Nanobody mutations at the surface of a thioredoxin family protein

The binder covers a surface of a Bacillota bacterium thioredoxin family protein where two helices lie beside strands, forming a hydrophobic patch edged with charged side chains. All structures and effects described here come from a structure prediction model, and real binding may differ.

Target sequence: MPHEEARQSDVLTLTTENFDELAVRSPIPVLVEFGAPWCADCRRLDAAVGALAVRYRGTVRFGRVDVEREPKLAVLCGAGGLPSVLLMQKGRMYAHVGGALPLPHYERLLDRLLSGKPAGGRE

Starting nanobody, numbered sequentially along the chain: EVQLVESGGGLVQAGGSLGLSCSASGLDFLFAYVGWYRQAPGKQREFVARITFTGTTKYADTVKGRFTISRDNAKNTVYLQMNSLKPEDTAVYYCSSELGNDEEYWGQGTLVTVSS

Initially, binder F31 and F53 cover the patch around target F19 and V24. At its edge, binder Y33 hydrogen-bonds to target D20, and binder E98 and E103 form salt bridges with target R25 and R92, respectively. Every mutation is in the binder, and each design is built on and compared with the best so far, called the incumbent.

Design 1. With L30→K in CDR1 and E98→V in CDR3, the design ranks about level with the incumbent and is not retained. Like the leucine, K30 only grazes target L76 and M93. Valine cannot keep the salt bridge to target R25, and binder Y33 loses its hydrogen bond to target D20, which suggests that neither bond is essential.

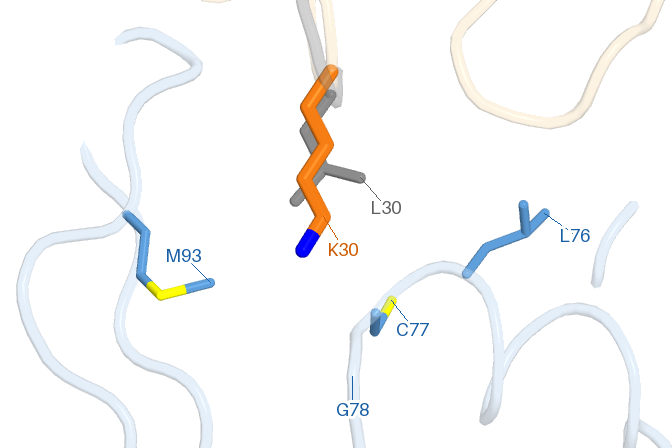
L30→K near target L76, C77 and M93, with the old side chain gray, the new one orange and target residues blue. Here and below, any dashes link polar atoms that lie close in one sampled model; the discussion ignores those that don't recur across predictions.

Design 2. L27→Q and L30→M (CDR1), F53→L (CDR2) and L99→M (CDR3) together underperform in silico. The model finds no reliable placement for the binder. In the incumbent, F53 lies against target F19, D20, V24 and L73, a surface that leucine may fill less well, although the other mutations could contribute.

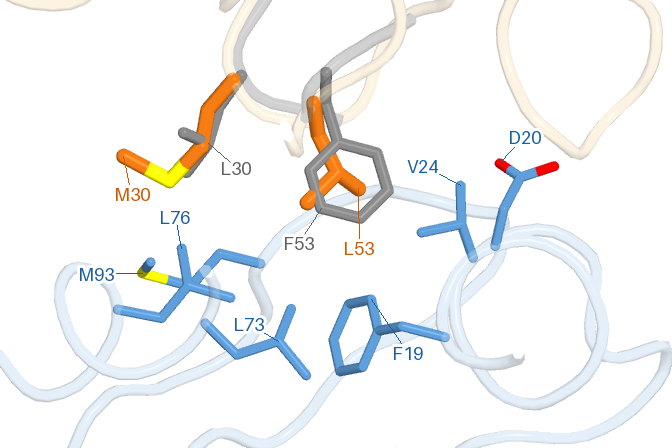
F53→L and L30→M beside target F19, V24, L73 and L76.

Design 3. Combining Y33→I (CDR1) with E98→L, G100→K and D102→G (CDR3) gives a design predicted to bind far worse. Its position on the target is uncertain. Binder Y33, E98 and the G100 backbone all engage target R25 in the incumbent, and removing acids while adding a lysine plausibly disfavors this arginine.

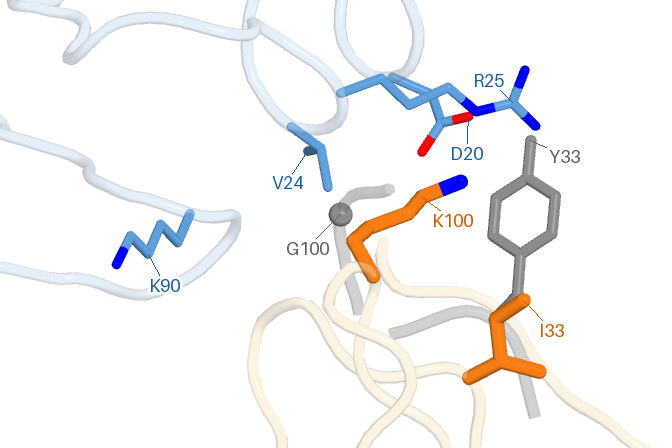
G100→K and Y33→I with target D20, R25 and K90.

Design 4. Y33→N in CDR1 and E98→Y in CDR3 rank lower. No dependable complex emerges. Because design 1 tolerates losing the salt bridge to target R25, likelier causes are the missing ring against target D20 and R25 or the added bulk at binder position 98.

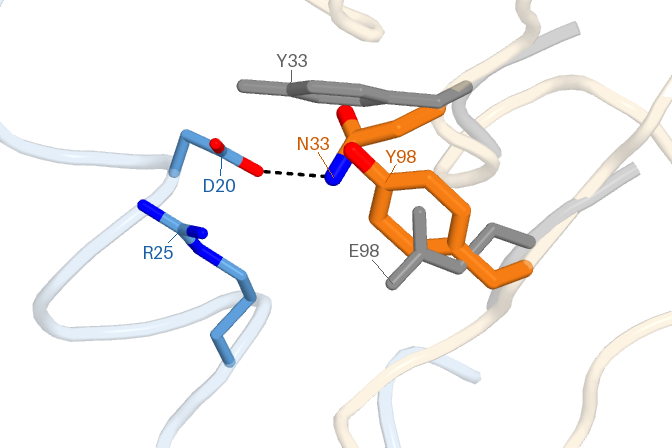
Y33→N and E98→Y next to target D20 and R25.

Design 5. After L27→I (CDR1) and G100→E (CDR3), the modelled interface deteriorates sharply. The binder has no well-defined placement. Its L27 only brushes target R92 in the incumbent, whereas G100 hydrogen-bonds to target R25 through the backbone. An acid might seem suited to arginine, but this loop may need glycine's flexibility or small size.

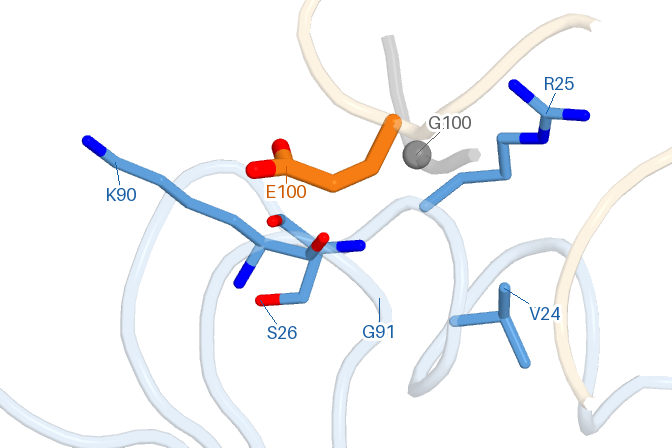
G100→E near target V24, R25 and K90.

Design 6. F31→W and Y33→F, both in CDR1, outperform the incumbent by a wide margin in silico and are carried forward. W31 keeps contact with target F19, C77, L86, M88 and G91, and its larger ring probably fills this hydrophobic site better. F33 rests on target D20, V24 and R25 but lacks the hydroxyl to bond with D20, which instead gains hydrogen bonds from binder T52 and the T54 backbone. Binder L99 and G100 lose contacts with target G91 and R25, respectively. The two mutations' contributions cannot be separated.

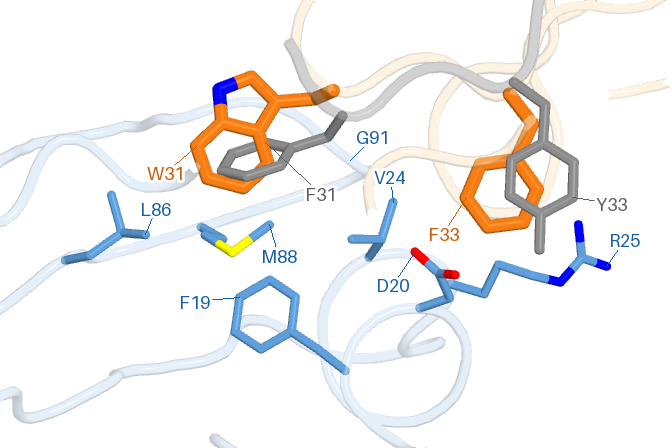
F31→W and Y33→F among target F19, D20, V24, L86 and M88.

Design 7. T54→Y (CDR2) with L99→N (CDR3) ranks much lower. The model cannot settle on a binding mode. In the incumbent, T54 sits against target T16 and hydrogen-bonds to target D20 through both side chain and backbone, an arrangement tyrosine may be too large to keep. Binder L99 has only marginal contacts to lose.

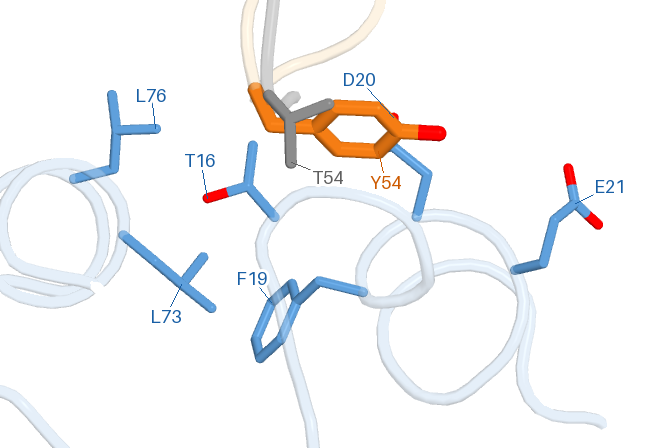
T54→Y, overlaid on the incumbent's pose, with target T16, F19 and D20.

Design 8. The modelled interface improves with L30→V (CDR1) and L99→V (CDR3), and this design becomes the incumbent. V30 remains at the fringe of target L76, while V99 nestles against target R92, which the leucine only skims. The shorter side chain may let CDR3 approach more closely, though binder W31 gives up contact with target G91.

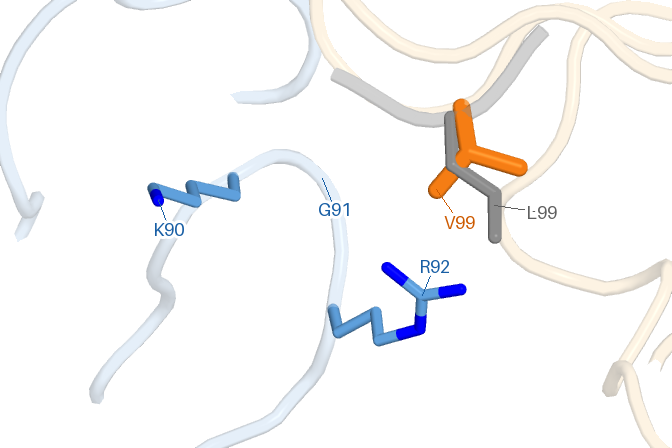
L99→V beside target K90, G91 and R92.

Design 9. A design carrying F53→Y (CDR2) and E103→L (CDR3) is predicted to bind much worse. No trustworthy placement is found. The added hydroxyl would face the nonpolar site formed by target F19, V24, L76 and C77, and leucine cannot form the salt bridge to target R92. Either could be responsible.

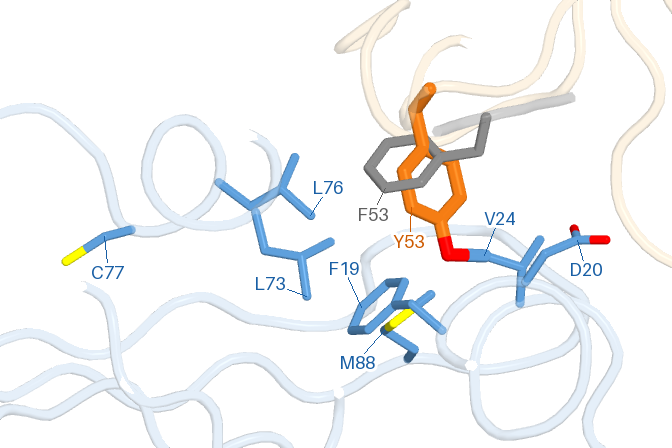
F53→Y with target F19, V24, L76 and C77.

Design 10. T52→Y (CDR2) and Y105→E (CDR3) underperform severely in silico. The complex is left undefined. Binder T52 touches and hydrogen-bonds to target D20 in the incumbent, so a large ring may crowd that site. Binder Y105 lies at the edge of target R92, and the nearby positive charge does not suffice to favor this glutamate-bearing pair.

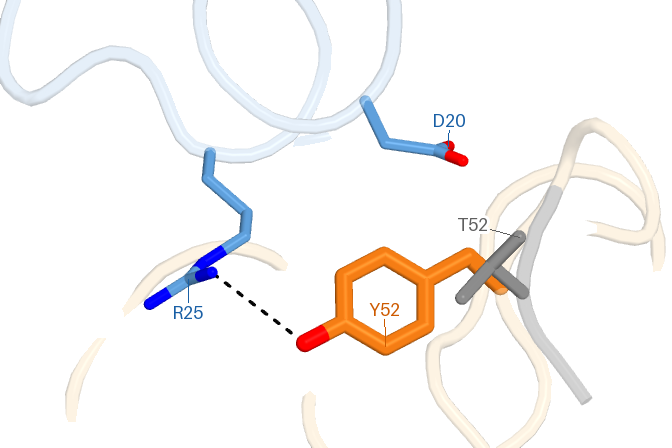
T52→Y near target D20 and R25.

Design 11. D28→N and V34→N (CDR1), together with G55→E and K58→N (CDR2), rank higher and are all adopted. None of the replaced residues has a lasting target contact, and among the new ones only E55 does, lying along target K72 and forming a salt bridge with it. Binder F29 gains side-chain contact and a backbone hydrogen bond with target M93, and binder V30 meets target R92, while binder W31 and V99 release those respective partners. The new charge pair plausibly helps, but it is not tested alone.

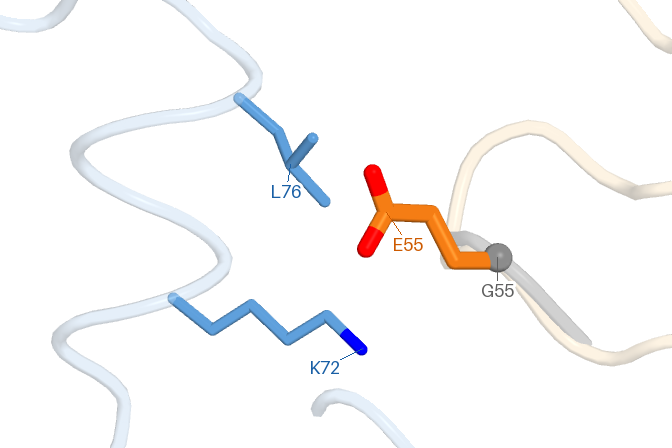
G55→E with target K72 and L76.

Design 12. With L27→M (CDR1) and T56→Q (CDR2), the modelled interface deteriorates markedly. Q56 gains a hydrogen bond to the target T16 backbone, where threonine only grazes target D20, and M27 loses the leucine's light touch on target R92. Binder F29 and V30 come away from target M93 and R92, which may outweigh the new bond and the return of binder V99 to R92.

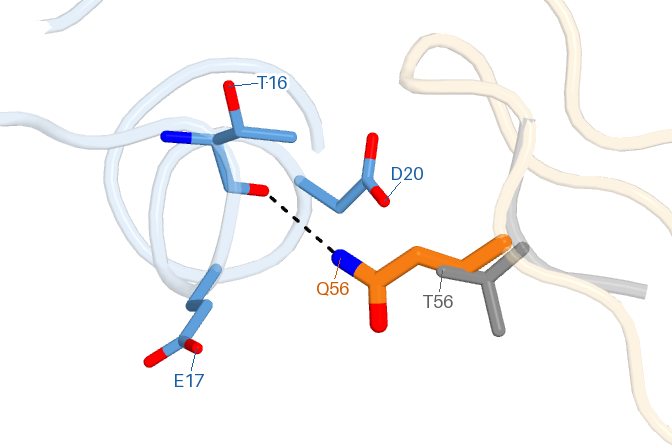
T56→Q beside target T16, E17 and D20.

Design 13. V30→I (CDR1) plus F53→I (CDR2) ranks far below the incumbent. The binder cannot be placed with confidence. Isoleucine adds bulk where V30 meets target R92 and removes the flat ring covering target F19, V24, L76 and C77. As in design 2, an aliphatic side chain may be a poor substitute for F53.

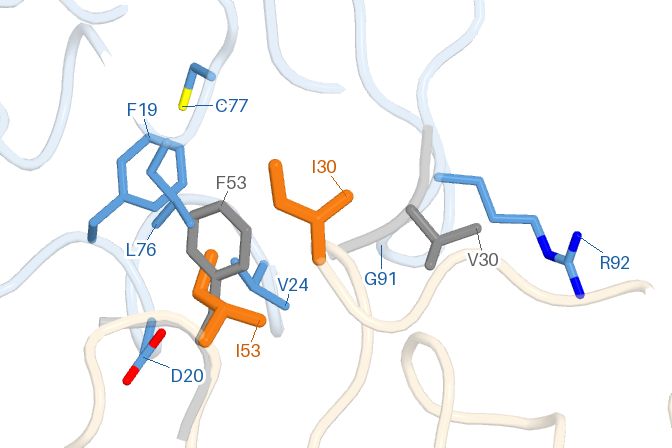
F53→I and V30→I with target F19, V24, L76 and R92.

Design 14. Predicted binding is far worse with T54→A (CDR2) and V99→L (CDR3). No reliable complex forms in the model. Alanine lacks the hydroxyl that bonds to target D20 and offers less surface to target F19. Leucine, replacing a valine that now touches target G91, reverses one mutation of design 8.

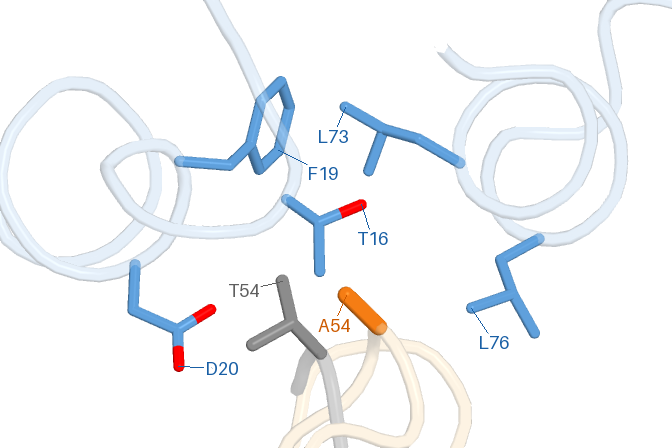
T54→A near target T16, F19 and D20.

Design 15. F29→A (CDR1), F53→P and T54→A (CDR2) and E103→K (CDR3) underperform heavily in silico. A29 and A54 keep backbone hydrogen bonds to target M93 and D20, respectively, but lose their side-chain contacts. P53 reaches only target D20 and V24, and K103 forfeits the salt bridge to target R92. Binder W31 shifts from target F19, A23 and V32 toward L76, G91 and R92, suggesting that the aromatic core has come apart.

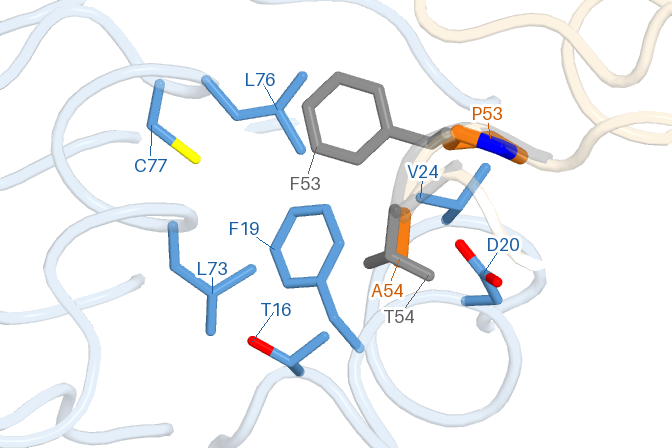
T54→A and F53→P with target F19, D20, V24 and L76.

Design 16. Pairing L27→I (CDR1) with T54→L (CDR2) gives a much lower rank. The binding mode is uncertain. Like alanine, leucine offers target D20 no side-chain hydrogen bond. However, L27→I also appears in design 5, so it may matter despite that position's slight contact with the target.

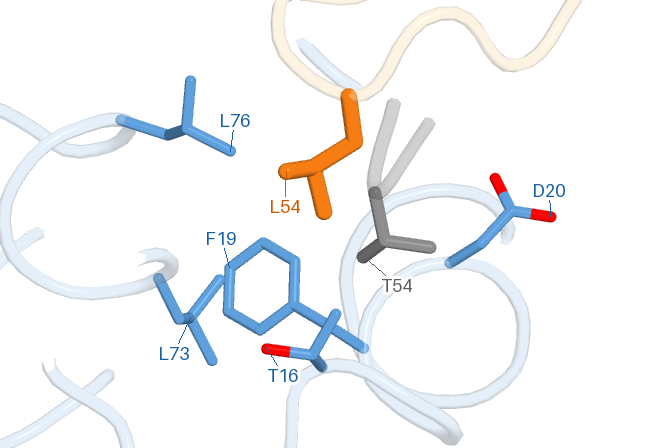
T54→L beside target T16, F19 and D20.

Design 17. V99→Y and N101→S, both in CDR3, are predicted to bind worse. Y99 leans on target R92 rather than G91, and the shorter S101 loses asparagine's hydrogen bonds to the side chain and backbone of target R25. Binder G100 regains a backbone bond to R25, and W31 replaces binder F29 and V30 against target M93 and R92, apparently without making up the loss.

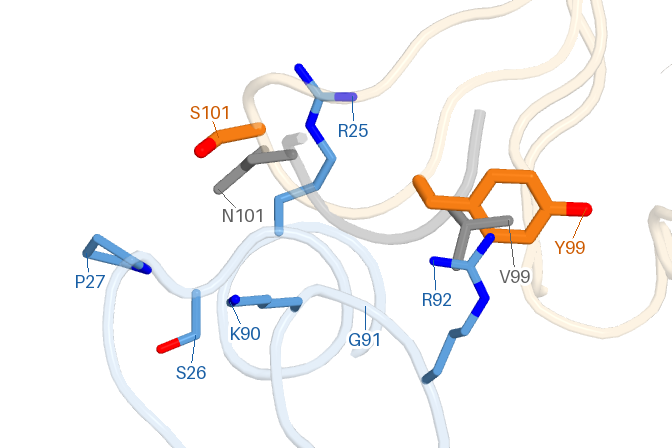
V99→Y and N101→S with target R25, G91 and R92.

Design 11 is the best overall and ranks far above the start, with a confidently modelled interface. It carries D28→N, L30→V, F31→W, Y33→F, V34→N, G55→E, K58→N and L99→V.

Final sequence: EVQLVESGGGLVQAGGSLGLSCSASGLNFVWAFNGWYRQAPGKQREFVARITFTETTNYADTVKGRFTISRDNAKNTVYLQMNSLKPEDTAVYYCSSEVGNDEEYWGQGTLVTVSS

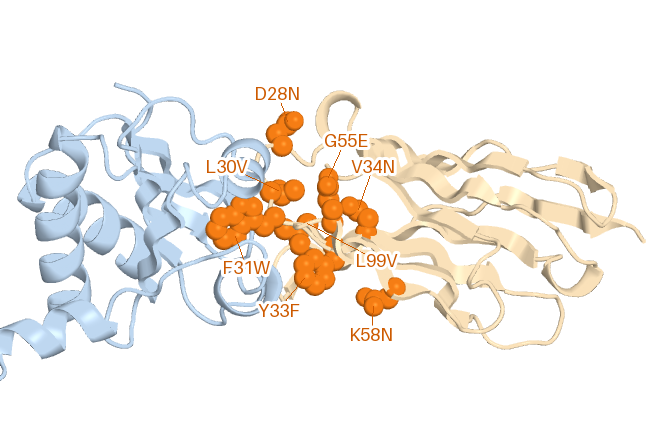
The final complex, with the target pale blue, the binder pale orange and side chains that differ from the start as orange spheres.

Although mutations are only tested in groups, the predictions favor an aromatic core: binder W31 among target F19, A23, V24, L86 and M88, binder F53 on target F19, V24, L76 and C77, and binder F33 across target D20, V24 and R25. Around it, they favor small hydroxyl-bearing residues, binder T52 and T54, at target D20, and binder N101 at target R25. Acidic binder E55 and E103 suit target K72 and R92. Binder F29 pairs with target M93, and compact valines fit binder positions 30 and 99.

The predictions disfavor designs that replace F53 with an aliphatic residue or tyrosine, remove the ring at position 33, exchange T52 or T54, or put a charged side chain at G100. Designs that alter binder L27 also all rank lower, for reasons its contacts do not explain.